Biochemist: This site on NirD, the small subunit of a bacterial nitrite reductase, mixes greasy side chains with charges and exposed backbone. How does a binder cover the grease while compensating the polar groups for the water they lose?

The target: MIQTIVPTQSNCETIQWISICTLEDIYPNTGVCAWVNGEQIAIFRVVGREDETNRNAINNNQVYAISNYDPFSQAYVLSRGLVGDRNGVLKVASPIYKQNFCLATGRCLDDETVSLPVFPVRVVDGQVEVGFASAA

The starting 80-residue minibinder: GLYEGTEYEGLTIIEVEIEPIYKDGKVKLVIVRARARDKDGRLYSAEYQMFLGDNEEYDEEELVKPVLVELVLASLEPEQ

Backbone model:
Amino acid sequence: MIQTIVPTQSNCETIQWISICTLEDIYPNTGVCAWVNGEQIAIFRVVGREDETNRNAINNNQVYAISNYDPFSQAYVLSRGLVGDRNGVLKVASPIYKQNFCLATGRCLDDETVSLPVFPVRVVDGQVEVGFASAA
Amino acid sequence: GLYEGTEYEGLTIIEVEIEPIYKDGKVKLVIVRARARDKDGRLYSAEYQMFLGDNEEYDEEELVKPVLVELVLASLEPEQ
């Protein structure tokens, strides 16, 4: 089986990493809110939990970035939510109506028709960075 | 200031203050503080923090939205 030819319309795609804060600015197992690239993003630091959404990961300082917008309450509030897990799936519970969103995928665990945007996020030299696609 | 006198979820907004925190000559964090009064005259206050990505311009209305939610949450706490 020969793979489909990949389009070459853009061979200058890069991810632009934008520094937000230090990792230590985020208390373990909590989140902070950031405004970046026109997006209001909730960034969570998870410590001491295995993420079964990625069963190969063992992570003392996993970071996740999702939209801060909770569509059920129509409020920008998810950074204030309660971090936890449901059967090994890391999630945040909205502080308003308590719906749970998977941190890795943005999928609502309580309503499969709802999903939030997720964002690339990493820690480099103690800095938390969020990634956005751009033309180099 | 901003939102003074408007109503949000049964609260009358009294004051909103945005305090920028600078690092390396740029605003990296804002602290937003707000006070509100309910119809019974009870006062509530809230604050929250928002980090800004490098070189971000911000819209004060967008920065304030989360503190309004914090005020509502404060008003729903059991009374002391």

Structural biologist: We can follow that through substitutions in the binder, comparing each variant with the template, the best design so far. All structures and binding changes here are computed, not measured.

Biochemist: Binder F51, on strand 4, lies against target I20, C21, D25, V32 and A34 and pairs its backbone with C33 and W35. Loop residue E57 makes a backbone hydrogen bond to target W35. Is F51→I + E57→K likely to make the binder stickier?

Structural biologist: No, likely less sticky, and no reliable bound structure emerges. Isoleucine may cover that patch less well than a ring, though the substitutions aren't separated here.

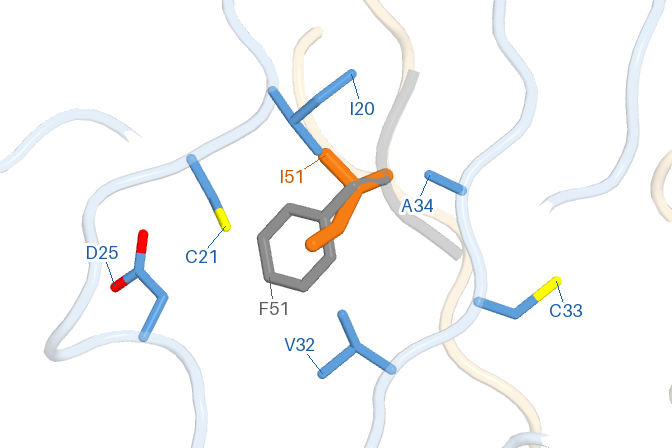
F51→I near target I20, C21, V32 and A34, with the old side chain gray, the new one orange and target residues blue. These views use one predicted model apiece and draw its polar contacts as dashes; the description keeps to bonds found in a majority of the models.

Biochemist: Loop residue Y58 grazes target W35, and L73 on helix 1 rests on target I96. Does Y58→F + L73→M make a better or a worse binder?

Structural biologist: Neither; predicted binding stays comparable. Each replacement keeps its contact, as suits conservative swaps, although binder E57 loses its hydrogen bond. The template stays.

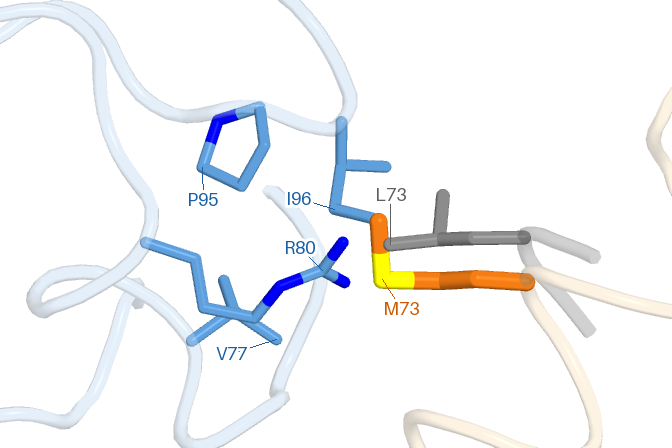
L73→M with target V77, R80, P95 and I96.

Biochemist: Loop residue D54 brushes target I18 and S19, while P66 in helix 1 hardly reaches target Q40 and Y76. Quick check on D54→G + P66→N: gain, loss or wash?

Structural biologist: A predicted gain, and the new template. G54 remains marginal, but N66 hydrogen-bonds to target Q40. Asparagine offers an amide that proline lacks and may ease the helix, making it the plausible contributor.

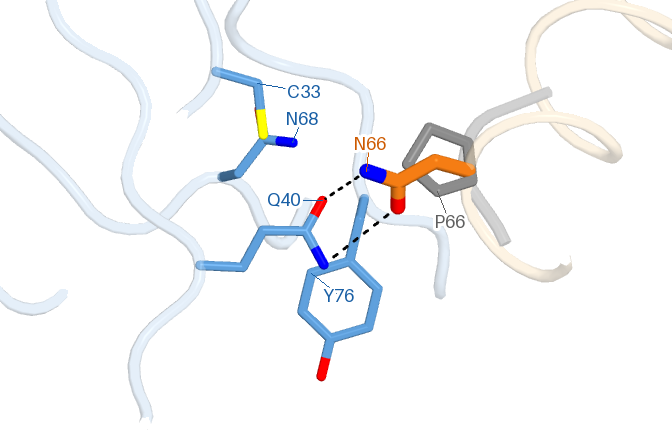
P66→N with target Q40, N68 and Y76.

Biochemist: Loop residue E56 sits against target W35 and V36 and bonds to the N37 backbone; E57 now only skims W35. Judge E56→D + E57→K: does binding drop?

Structural biologist: No, it holds steady in the model. D56 preserves those contacts, and K57 makes a backbone hydrogen bond to W35. A shorter acid apparently suffices, but we keep the template.

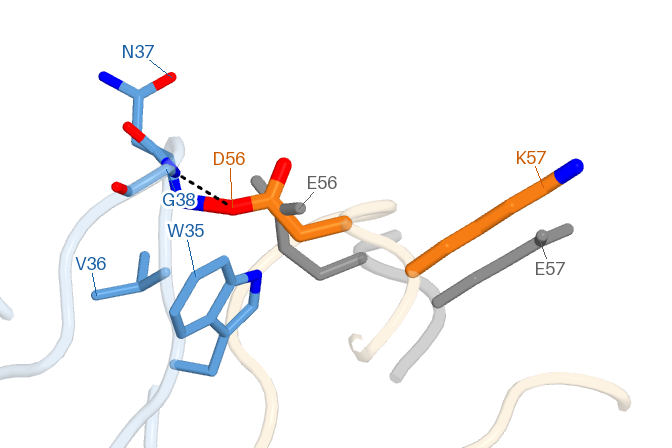
E56→D + E57→K beside target W35, V36 and N37.

Biochemist: F51 still covers the target patch around I20 and V32, and G54 grazes target I18 and S19. True or false: with F51→W + G54→D, the binder no longer binds as well as the template.

Structural biologist: False; it is predicted to bind better, and both carry forward. W51 keeps the same partners and backbone pairing, while the restored D54 remains marginal. I suspect the larger ring covers the patch more fully.

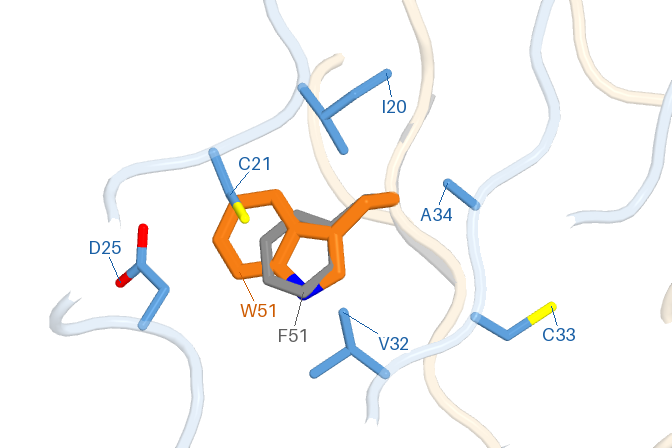
F51→W against target I20, C21, D25, V32 and A34.

Biochemist: Y8, on strand 1, has no lasting contact with the target. Should Y8→F go into affinity maturation?

Structural biologist: Optional; predicted binding seems unaffected, so we leave it out. F8 also stays clear of the target, presumably making the hydroxyl irrelevant. Binder E62 loses contact with target W35, at no evident cost.

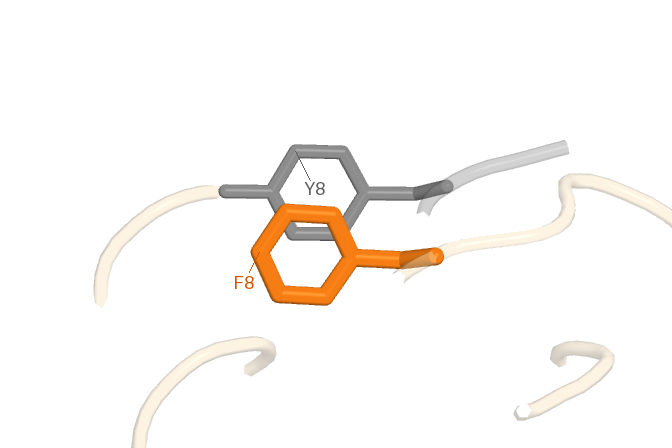
Y8→F, with no target residue near enough to draw.

Biochemist: G53, just past strand 4, pairs its backbone with target W35, and helix residue E62 leans on that tryptophan. Is G53→I + E62→Y likely to be stickier?

Structural biologist: No, likely far less sticky, with no dependable placement on the target. A branched side chain could disrupt the backbone pairing where glycine fits, or tyrosine could crowd W35.

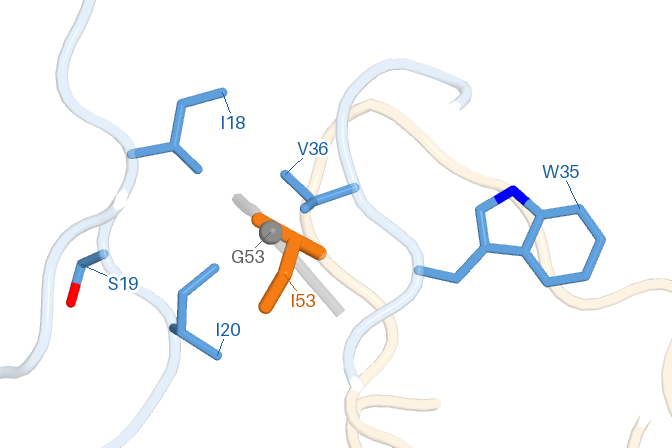
G53→I near target I18, S19, I20, W35 and V36.

Biochemist: The patch under W51 is mostly nonpolar but includes target D25. Does W51→R give a better or a worse binder?

Structural biologist: A worse binder, by prediction. R51 keeps the backbone pairing and forms a salt bridge with D25, but loses target V32. The charge pair probably cannot repay the loss of a broad aromatic face.

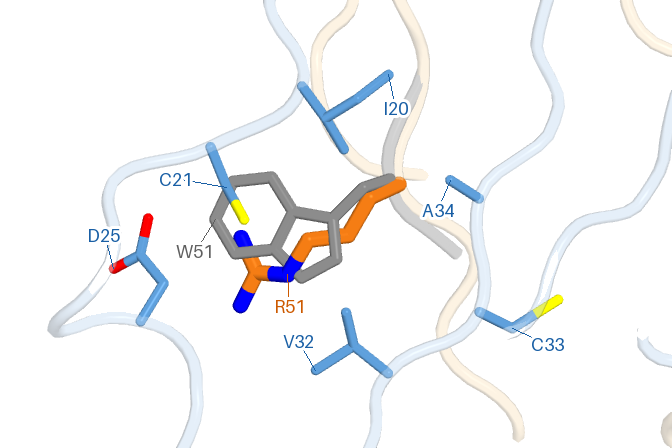
W51→R with target I20, C21, D25, V32 and A34.

Biochemist: E57 makes only glancing contact with target W35. E57→W: gain, loss or wash?

Structural biologist: A computed wash, and not retained. W57 is just as peripheral, so the added hydrophobic surface seems to find nothing to cover.

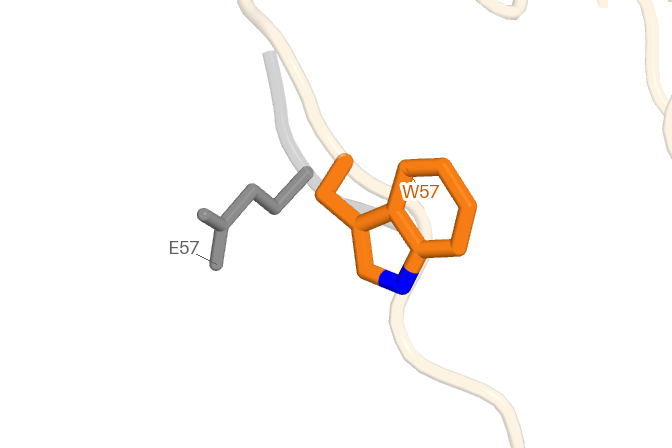
E57→W, with no target residue within drawing range.

Biochemist: Next to W51 and its hydrophobic patch, binder L52 rests on target W35. Judge W51→N + L52→E: does binding drop?

Structural biologist: Yes, predicted binding drops steeply, and the model cannot settle on a complex. Making both residues polar probably strips the strand of its hydrophobic grip, though I can't apportion the blame.

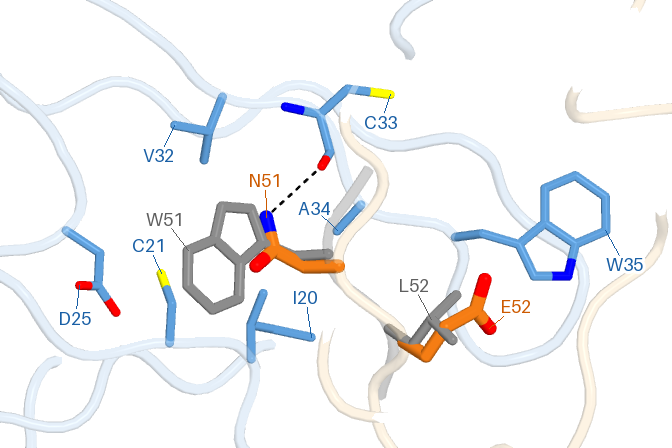
W51→N + L52→E near target I20, V32, A34 and W35.

Biochemist: K28, on strand 3, bonds to the backbone of target S19, and helix residue E70 forms a salt bridge with target R80. True or false: K28→R + E70→R binds less well than the template.

Structural biologist: False; it is expected to bind about as well, and the template stands. R70 faces a like charge, and binder E62 and N66 lose their contacts. However, R28 bonds to the backbone of target S19 and I20, and binder D54 pairs with S19, so gains may offset losses.

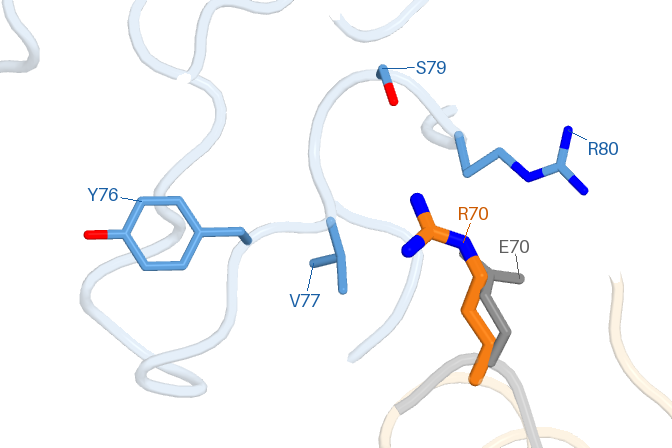
E70→R with target Y76, V77, S79 and R80.

Biochemist: Back to L52, lying against target W35. Should L52→F go into affinity maturation?

Structural biologist: Optional; modelled binding seems unaffected, and leucine stays. F52 also lies on W35, while binder E62 loses that contact. Either hydrophobic side chain appears adequate.

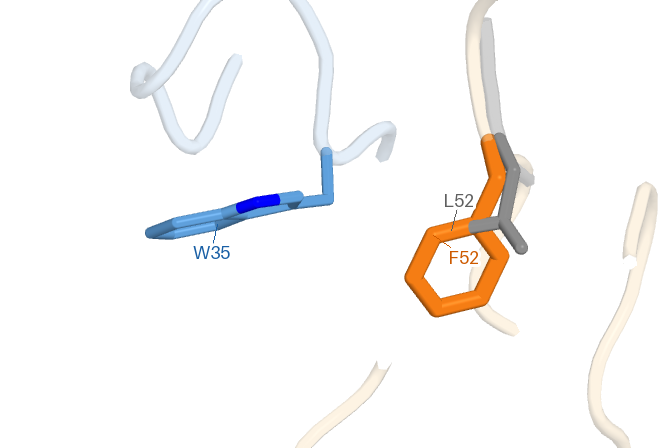
L52→F beside target W35.

Biochemist: Strand residue M50 touches target C33, A34, W35 and Q40. W51 covers its patch, G53 pairs with target W35, and E70 bridges to target R80. Is M50→L + W51→Y + G53→I + E70→D likely to be stickier?

Structural biologist: No, likely much less sticky, without a trustworthy bound arrangement. G53→I again accompanies a collapse, which makes it a suspect, but it never appears alone.

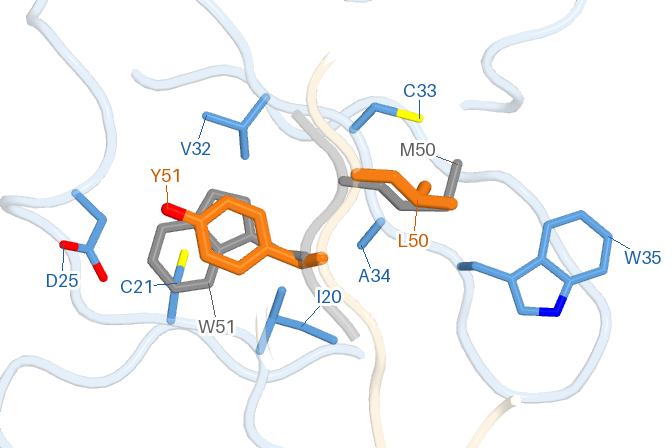
M50→L + W51→Y near target I20, V32, C33, A34 and W35.

Biochemist: E62 sets its charged side chain against target W35. Does E62→V alone make a better or a worse binder?

Structural biologist: A better binder in the prediction, and our new template. V62 contacts target W35 and Q40; binder K28 gains a bond to the I20 backbone, while M50 loses target A34. Valine probably meets the indole without the cost of pulling a carboxylate from water.

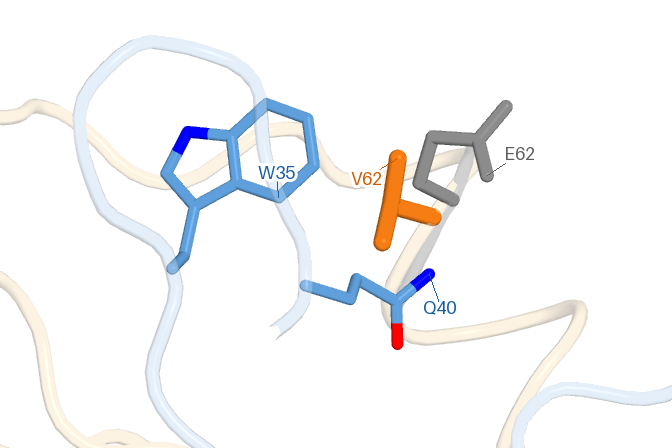
E62→V with target W35 and Q40.

Biochemist: Strand residue Y48 touches target C33, and helix residue V69 touches target A75 and V77. K65 in the helix and E79 in the tail have no persistent contacts at this point. Y48→H + K65→R + V69→D + E79→P: gain, loss or wash?

Structural biologist: A predicted gain, and all four carry forward. H48 keeps C33, and P79 makes no steady contact. R65 lies on target Y76 and bonds to the Q74 backbone; D69 keeps A75 and bonds to the Y76 backbone. Satisfying that target loop's exposed backbone may explain it, though no substitution is isolated.

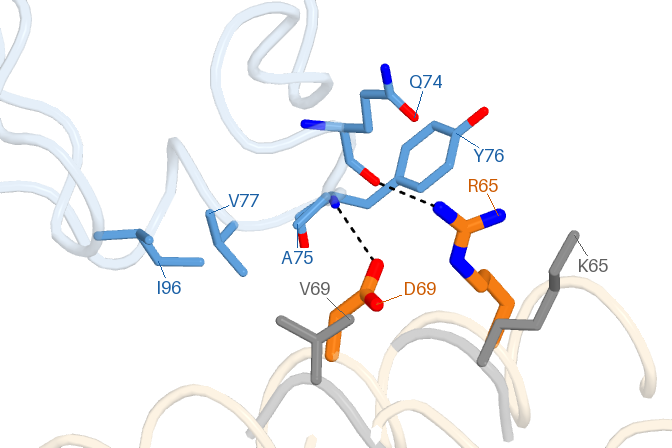
K65→R + V69→D with target Q74, A75, Y76 and V77.

Biochemist: W51 remains on its patch, G53 pairs with target W35, E57 skims that residue, and E70 bridges to target R80. Judge W51→F + G53→A + E57→K + E70→D: does binding drop?

Structural biologist: Yes, it drops in the model. D70 keeps the salt bridge and K57 stays peripheral. A53 keeps its pairing and touches target V36, but F51 misses target I20, and binder K28 and D54 lose their bonds to the S19–I20 backbone. The smaller ring or the added methyl may unseat that edge.

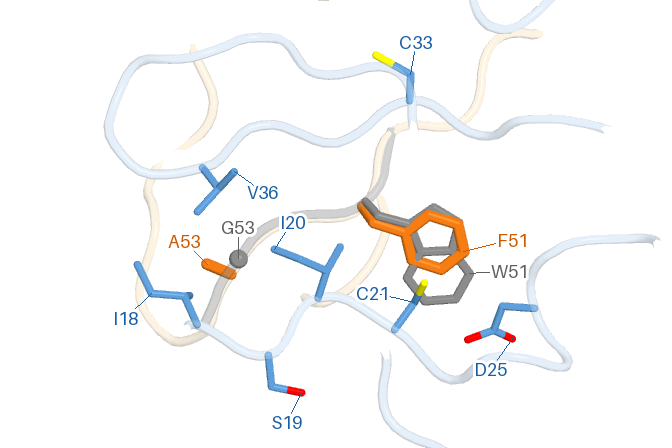
W51→F + G53→A near target S19, I20, C21 and V36.

Biochemist: E56 contacts target V36 and bonds to the N37 backbone, while E70 pairs with target R80. True or false: E56→A + E70→R binds less well than the template.

Structural biologist: True, it is predicted to bind far less well. A56 touches target W35 but loses the N37 bond, and R70 presses against positive R80. Binder M50 and L73 gain packing, but K28 loses its bond to target S19, and R65 and D69 lose target Y76. Since E70→R is tolerated alongside K28→R, repulsion alone may not explain this; losing the acid at 56 could matter too.

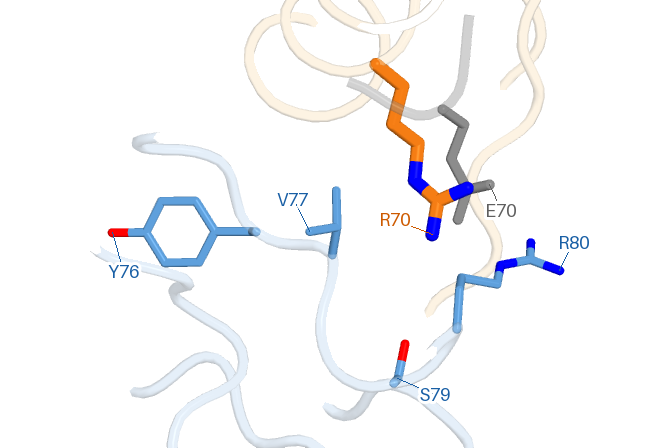
E70→R beside target Y76, V77, S79 and R80.

Biochemist: Which design comes out best overall?

Structural biologist: The one carrying Y48→H + F51→W + E62→V + K65→R + P66→N + V69→D + E79→P. It has a confidently modelled interface and is predicted to bind far better than the start.

Its sequence: GLYEGTEYEGLTIIEVEIEPIYKDGKVKLVIVRARARDKDGRLYSAEHQMWLGDNEEYDEEVLVRNVLDELVLASLEPPQ

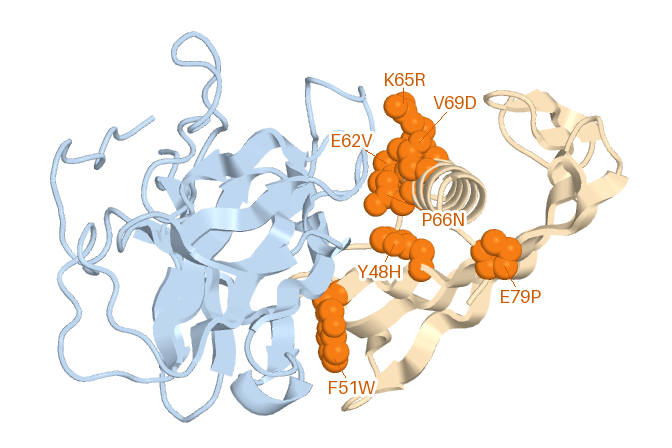
The final complex, with the target pale blue, the binder pale orange and side chains that differ from the start as orange spheres.

Biochemist: So what does this target want from a binder?

Structural biologist: The predictions favor backbone pairing with target C33 and W35 through binder positions 51 and 53, with a large aromatic at 51, preferably tryptophan, over target I20, C21, V32 and A34. They favor glycine at 53 and hydrophobic side chains around target W35: methionine at 50, leucine or phenylalanine at 52, and valine at 62.

Around that core, they favor polar partners: a base at 28 for the target's S19–I20 backbone, an acid at 56 for N37, asparagine at 66 for Q40, arginine at 65 and aspartate at 69 for the Q74–Y76 loop, and an acid at 70 for R80. Those preferences rest on combined substitutions and are less certain.

Extra bulk at 57 offers no predicted benefit. The predictions argue against giving up the ring at 51, even for a salt bridge, and, more tentatively, against bulk at 53, charge at 52, or removing the acids at 56 and 70 together.